Tuning an antibody against a colicin-like immunity protein

The starting design was an antibody Fv of 232 residues, set against a mostly helical patch on the self-protective colicin-like immunity protein from Amycolatopsis. Every structure and binding effect described here was computed, and none was measured.

The target sequence was: MAPGLAEQVELIRRLVAGDLGPEEFAGRWLAARRRALEAGERVPLPLERLLDEVFFAVEDYVPQPELRDPGELSGPQLVERVRAVAGRVEEYVRHVSPGGDRGGAEAPSA

The starting design was: VH: EVQLVESGGGLVQPDGSLRLSCAVSGYTNFPRSRWNWIRQTPGKGLEWVASVKHGDKTSYNPSVKGRITISRDGSKNTFYLQMNSLRAEDTAVYYCAKNLEGVPGFVFAVWGQGTLVTVSS VL: DIQLTQSPSSLSASVGDRVTITCRASKSVKLFGSDYLNWYQQKPGRAPKLLIYAASSLQSGVPSRFSGSGSGTDFTLTISSLQPEDFATYYCQQGAFKPATFGQGTKVEIK

Modelled complex:
Amino acid sequence: MAPGLAEQVELIRRLVAGDLGPEEFAGRWLAARRRALEAGERVPLPLERLLDEVFFAVEDYVPQPELRDPGELSGPQLVERVRAVAGRVEEYVRHVSPGGDRGGAEAPSA
Amino acid sequence: EVQLVESGGGLVQPDGSLRLSCAVSGYTNFPRSRWNWIRQTPGKGLEWVASVKHGDKTSYNPSVKGRITISRDGSKNTFYLQMNSLRAEDTAVYYCAKNLEGVPGFVFAVWGQGTLVTVSS
Amino acid sequence: DIQLTQSPSSLSASVGDRVTITCRASKSVKLFGSDYLNWYQQKPGRAPKLLIYAASSLQSGVPSRFSGSGSGTDFTLTISSLQPEDFATYYCQQGAFKPATFGQGTKVEIK
């Protein structure tokens, strides 16, 4: 997995695990996404769609309650949105590399 | 290249209504972007008016809330500004603008040429 | 609302001069560790053109003589060597918080 893409996935894991706060996540995740785009990293379409869901959640995240419009997210709500996507991201990553830890080259003839 | 073209400006009486359109061409991710209206007057300069983004979510400058509505039609790659109960202070050049991709917040990367709205007494 | 105050309101300079325009925000425009302060150039009869975003990032296609700096509430646009095509009005704009707001503009005239 390309470095910027791997970093985006790792930051999702840290947020869901509670090892990273929502405001720090938003900043570092957006920076990782930008670096990946500038480096020309290719993102498989299924994963791209999942990462787009994370981006939209970050776009809706407003840390300050007094500035938040209806439909915008608090920190806990951002975590909930990302958690809902995180399982699907892990499922995709495991499917793309099912043989990485589980036994060798996968022949195309399933 | 992305191009934005405003239309629907003109002369309107006070308390009247007008609908502006912004046609977007050269871009295929219309639903994922944030689309904006900004207006400009000689006396008050540039003022952000409204935006629409993913999920048809809208935001408005408090100065226009309740009188002005932004909307979009993804099937036509077009977004709109409906202006009601128009006042003299609404006289301005109205620009539509596209947000910079991948950058959070309001960053107006591509602009139309503007359309003049004049509210005469 | 975050008010942006530009200085000076206007200036005259010669081709080749270093030009500096400042923008002061009434509150911090820092969000997620980045400063959401942008700069635009506008020539008469034309739409604004994005020059700098996020305080210091140069927009694609903008000449490298333009640069931005600052953080928090105090920001600067610099034109390192003024060219004839640079006479215009320059605006700062914050995009961190709604409503997005603009400075009043700085008119740059060539002597």

Residues are numbered sequentially along each chain, with no antibody numbering scheme. Binder residues are marked VH or VL, and the others belong to the target.

The first two VH loops faced an acidic stretch of the target. VH Arg32 formed a salt bridge with Asp52, VH Arg34 with Glu59, and VH Lys53 and VH Lys57 with Asp60, while VH His54 lay against Phe56. The third VH loop reached the target's Leu30 and Arg34. VL Phe32 sat among the target's Glu23, Ala26, Tyr61 and Pro63, and the third VL loop met the target loop carrying Leu67, Asp69 and Glu72.

The first mutant combined VL Phe32Asn with VL Tyr53His, and its predicted binding strength fell. The small, polar asparagine kept only the target's Ala26 from the patch that the phenylalanine had covered. VL Tyr53, a framework residue, had rested against the target's Arg34 and hydrogen bonded to it, whereas histidine only grazed Arg34 and Glu38. Some VH contacts also slipped. Losing aromatic coverage is a plausible cause, but the two substitutions could not be separated, and the starting design stayed in place.

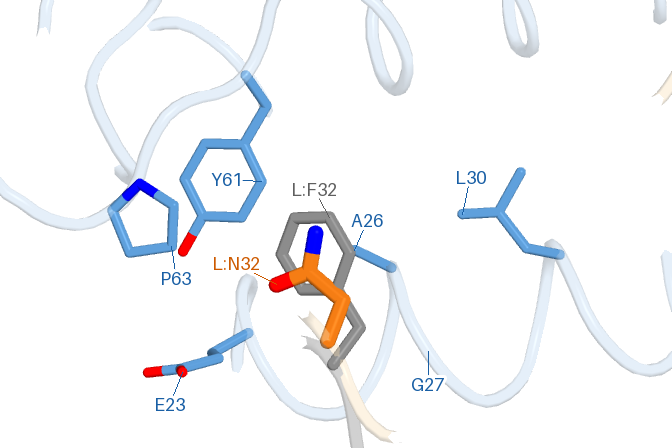
VL Phe32Asn near the target's Glu23, Ala26, Tyr61 and Pro63, with the old side chain in gray, the new one in orange and target residues in blue. Only one of the repeated predictions is pictured each time, with dashes for its possible hydrogen bonds; a bond that most other predictions lack is treated as absent in the text.

VH His54Val, in the second VH loop, was predicted to bind about as well as the best design so far. Valine kept the contact with the target's Phe56 but could not make histidine's hydrogen bond to Asp60, and VH Lys53 lost its hydrogen bond to the backbone of Glu59. Nonpolar contact with Phe56 seemed to be enough here. With no gain, the substitution was not kept.

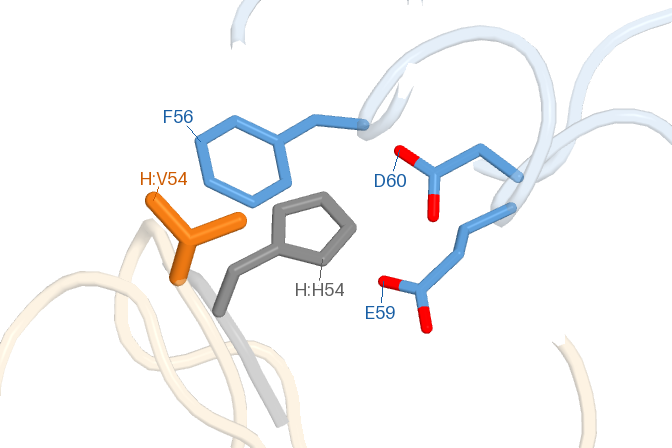
VH His54Val beside the target's Phe56, Glu59 and Asp60.

Computationally, the mutant carrying VH Lys57Arg and VL Leu31Ser bound comparably to the best design so far. Arginine preserved the salt bridge to the target's Asp60, though it fitted less closely and came near the like charge of Arg81. Serine gave up the contact that VL Leu31, in the first VL loop, had made with Pro63. Other contacts came and went across the interface, and neither substitution was carried forward.

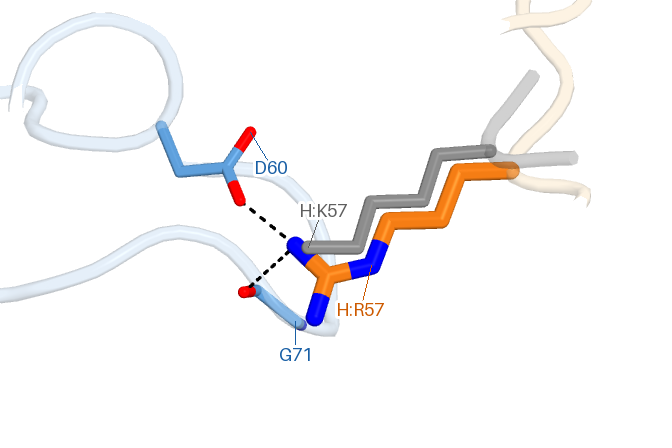
VH Lys57Arg with the target's Asp60 and Gly71.

With VL Leu31Ile alone, engagement with the target was likely to be preserved. Isoleucine, which branches closer to the backbone, also failed to hold the target's Pro63. Hydrogen bonds from VH Lys53 to the Glu59 backbone and from the VH Glu101 backbone to the target's Arg34 disappeared too. None of these contacts appeared essential, and the starting design remained the reference.

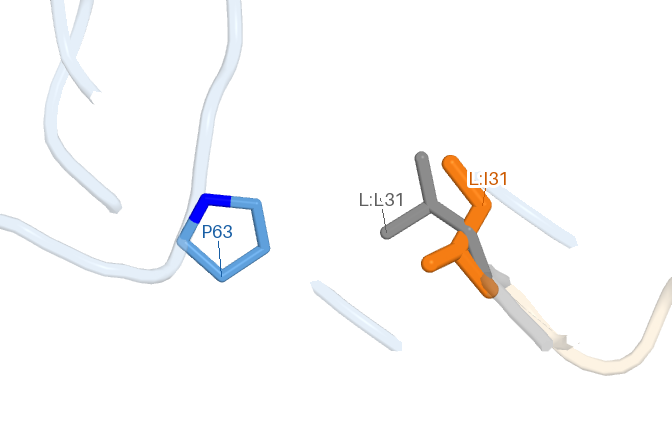
VL Leu31Ile next to the target's Pro63.

Next came VH Arg34Leu, and predicted affinity was maintained. The arginine had paired with the target's Glu59, while leucine made no lasting contact. An exposed salt bridge can be worth little, because both charges are already well served by water, and that may have been the case here. The substitution was set aside.

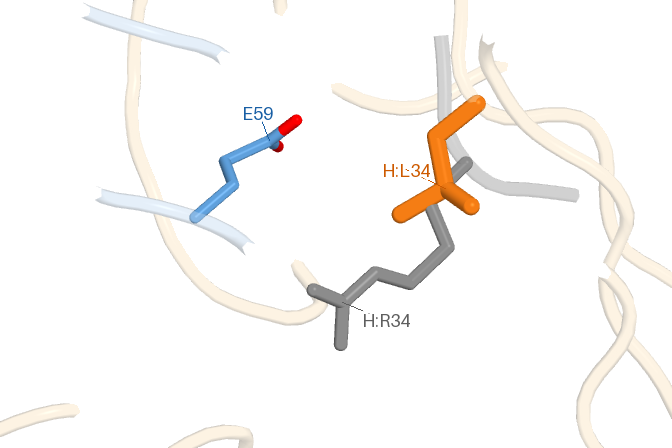
VH Arg34Leu and the target's Glu59.

Edited to VL Tyr53Phe and VL Lys98Arg, the binder was expected to hold the target just as strongly. Without the hydroxyl, VL position 53 lost its hydrogen bond to the target's Arg34 and only brushed Arg34 and Glu38. In the third VL loop, arginine reproduced lysine's salt bridges to Asp69 and Glu72, suggesting that either long, positive side chain could serve. Neither substitution was adopted.

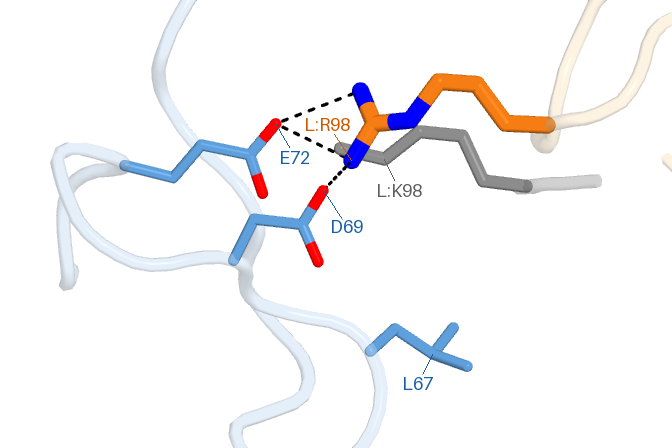
VL Lys98Arg facing the target's Leu67, Asp69 and Glu72.

For VH Gly102Asp, in the third VH loop, the predicted strength of binding grew. Glycine had only skimmed the target's Arg34 and Phe55. Aspartate formed a salt bridge with Arg33 and rested against both that residue and Leu37, while VL Leu31 let go of Pro63. Although much of the site is acidic, this helix carries positive charge, and its Arg33 had been sitting close to another positive residue, VH Arg32. Giving it a negative partner probably explained the gain. This mutant became the best design so far.

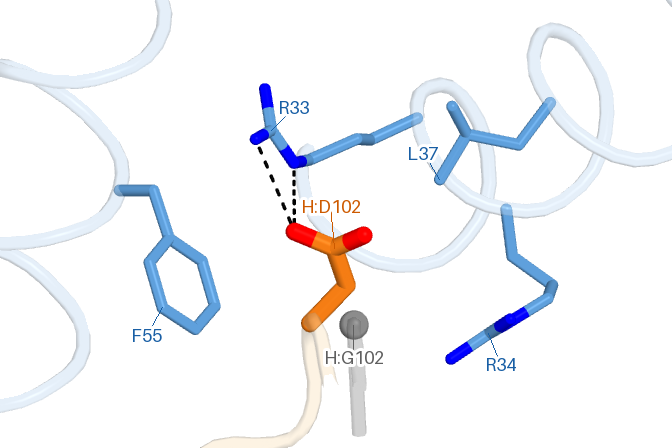
VH Gly102Asp among the target's Arg33, Arg34, Leu37 and Phe55.

Built on that design, VH Lys53Asn with VH Ser59Lys was a weaker binder in the prediction. VH Lys53 had lain along the target's Glu59 and paired with Asp60, but the shorter, neutral asparagine made only glancing contact with Phe56 and Asp60. The new lysine replaced a serine that had no stable contact, and it hardly reached Glu59 or Glu72. Moving the charge along the second VH loop apparently did not replace a well-placed salt bridge, though neither substitution was tested alone. Both were dropped.

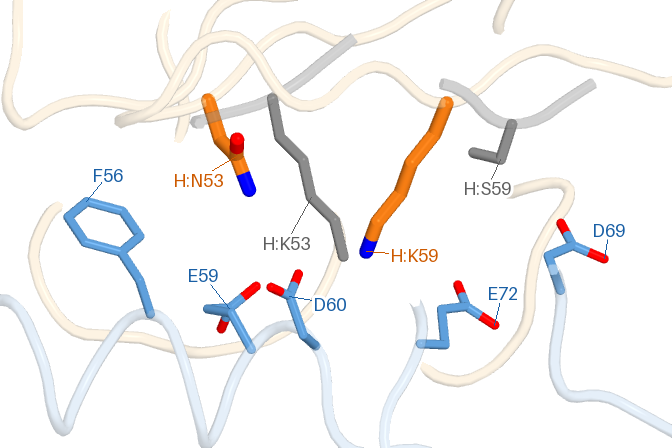
VH Lys53Asn and VH Ser59Lys near the target's Phe56, Glu59, Asp60, Asp69 and Glu72.

The mutant carrying VH Ser59Gly was computed to bind on a par with the best design so far. Neither serine nor glycine engaged the target consistently, so the side chain seemed to contribute little. Serine was retained.

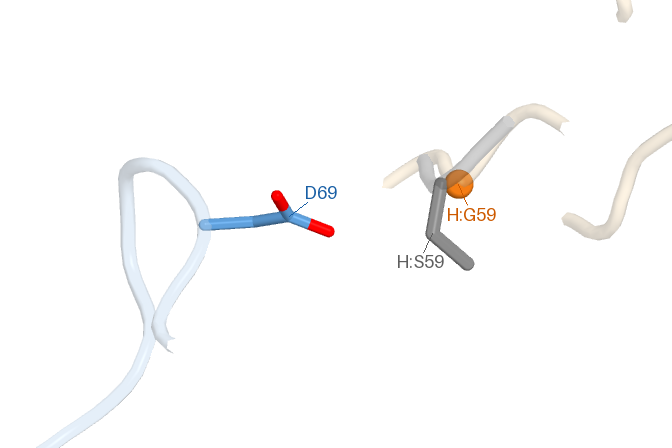
VH Ser59Gly with the target's Asp69.

When the binder took on VH Arg34Tyr and VH Lys57Arg, its modelled engagement was impaired. Tyrosine lay against the target's Glu59 without a salt bridge, and the new arginine again paired with Asp60 but lost lysine's close fit. The backbone hydrogen bond from VH Glu101 to the target's Arg34 also went. Earlier mutants had tolerated both the loss of the Glu59 salt bridge and arginine at VH position 57, so the cause might have been tyrosine's bulk or the combination. The pair was discarded.

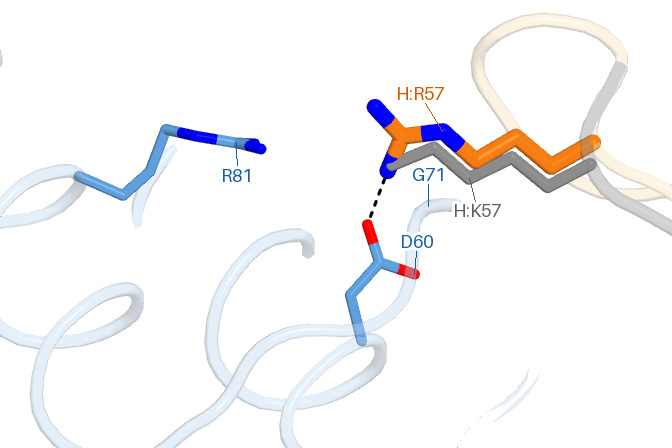
VH Lys57Arg with the target's Asp60, Gly71 and Arg81.

VH Pro104Thr was then paired with VL Phe97Asn, and predicted affinity held steady. In the third VH loop, threonine kept proline's contact with the target's Leu30 and added Phe55, Val58 and Glu59. In the third VL loop, asparagine nearly lost the contact that phenylalanine had made with Leu67. A gain may have offset a loss, or both may have mattered little. The best design so far was unchanged.

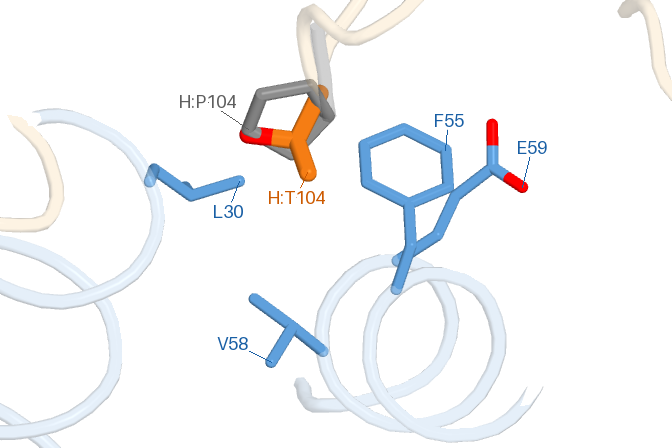
VH Pro104Thr against the target's Leu30, Phe55, Val58 and Glu59.

With VH Glu101Ser and VL Phe32Gln, the binder was expected to bind far less strongly. Serine lost the backbone hydrogen bond to the target's Arg34, and neighboring VH Asp102 came close to the like charge of Asp52. Glutamine touched Ala26 and Gly27 but abandoned Glu23, Tyr61 and Pro63. The hydrogen bond had vanished before at no clear cost, whereas both mutants with a polar residue at VL position 32 fared worse. That pointed toward the aromatic ring, although removing an acid near the target's arginines could also have hurt. Neither substitution was kept.

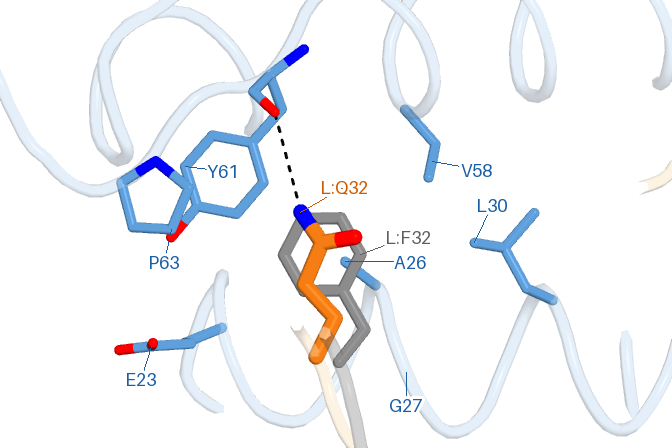
VL Phe32Gln near the target's Glu23, Ala26, Gly27, Tyr61 and Pro63.

For VL Lys98His, the computed strength of binding shrank. The salt bridges to the target's Asp69 and Glu72 disappeared, with nothing in their place. Histidine is shorter than lysine and mostly uncharged at neutral pH. Since arginine had kept both bridges, the position seemed to need reach and positive charge. Lysine stayed.

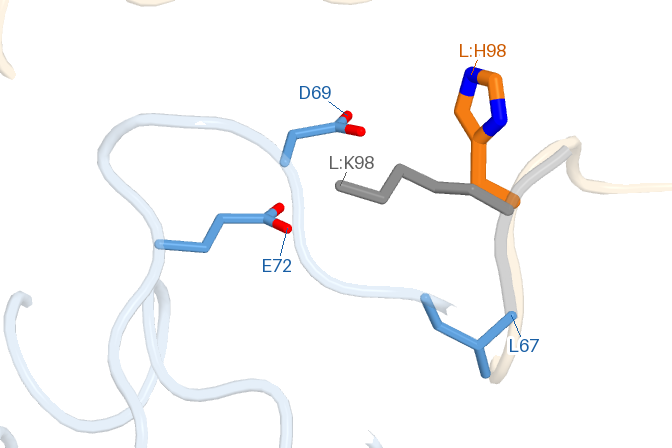
VL Lys98His facing the target's Leu67, Asp69 and Glu72.

The mutant with VH Pro31Trp and VH Val103Ser was predicted to be a stronger binder than the best design so far. Neither proline nor tryptophan made a persistent contact from the first VH loop. In the third, serine only skirted the target's Arg34, Phe55 and Glu59, as valine had, and VH Asp102 lost its contact with Leu37. The contacts did not explain the gain, and neither substitution could be credited alone. Both were carried forward.

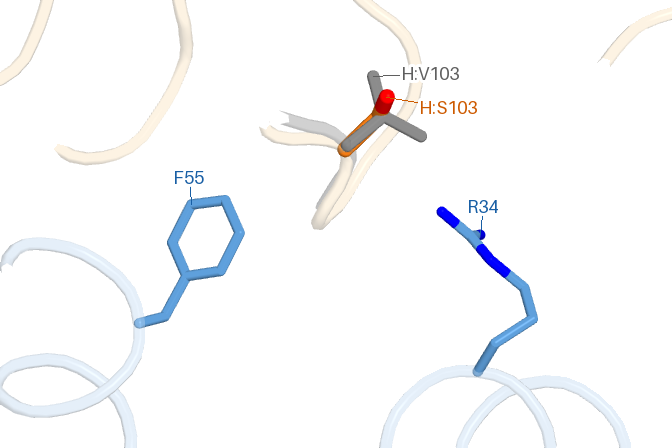
VH Val103Ser near the target's Arg34 and Phe55.

That mutant was the best overall, differing from the start by VH Pro31Trp, VH Gly102Asp and VH Val103Ser. It was predicted to bind far better than the starting design, with a confidently modelled interface.

The final design was: VH: EVQLVESGGGLVQPDGSLRLSCAVSGYTNFWRSRWNWIRQTPGKGLEWVASVKHGDKTSYNPSVKGRITISRDGSKNTFYLQMNSLRAEDTAVYYCAKNLEDSPGFVFAVWGQGTLVTVSS VL: DIQLTQSPSSLSASVGDRVTITCRASKSVKLFGSDYLNWYQQKPGRAPKLLIYAASSLQSGVPSRFSGSGSGTDFTLTISSLQPEDFATYYCQQGAFKPATFGQGTKVEIK

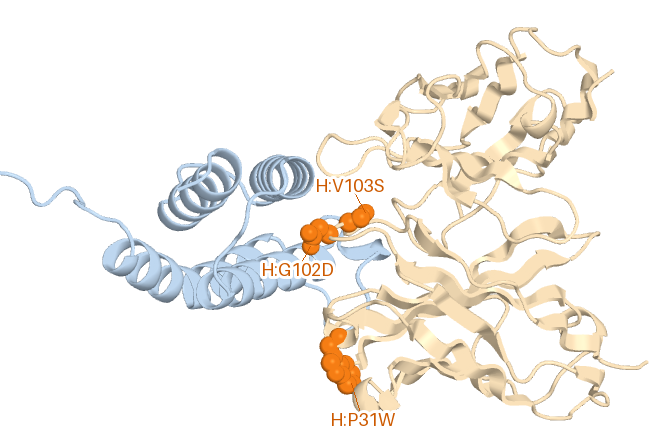
The whole final complex, with the target in pale blue, the binder in pale orange and the side chains that differ from the start as orange spheres.

For this target, the predictions favored matching charge patch by patch. The clearest cases were an aspartate at VH position 102 for the target's Arg33, and a lysine or arginine at VL position 98 for Asp69 and Glu72. With less certainty, since they were only changed in pairs, they favored VH Lys53 against Asp60, VH Glu101 beside the target's Arg34, and the aromatic VL Phe32 over Ala26, Tyr61 and Pro63. VH Trp31 and VH Ser103 were favored together, for reasons that remained unclear. VH Arg32 kept its salt bridge to Asp52 but was never varied.

There was more freedom at VH positions 54 and 59 and VL position 31, and VH position 34 accepted leucine. The predictions argued against histidine at VL position 98 and, more tentatively, against a polar amide at VL position 32, a neutral residue at VH position 53, serine at VH position 101, and VH Tyr34 combined with VH Arg57.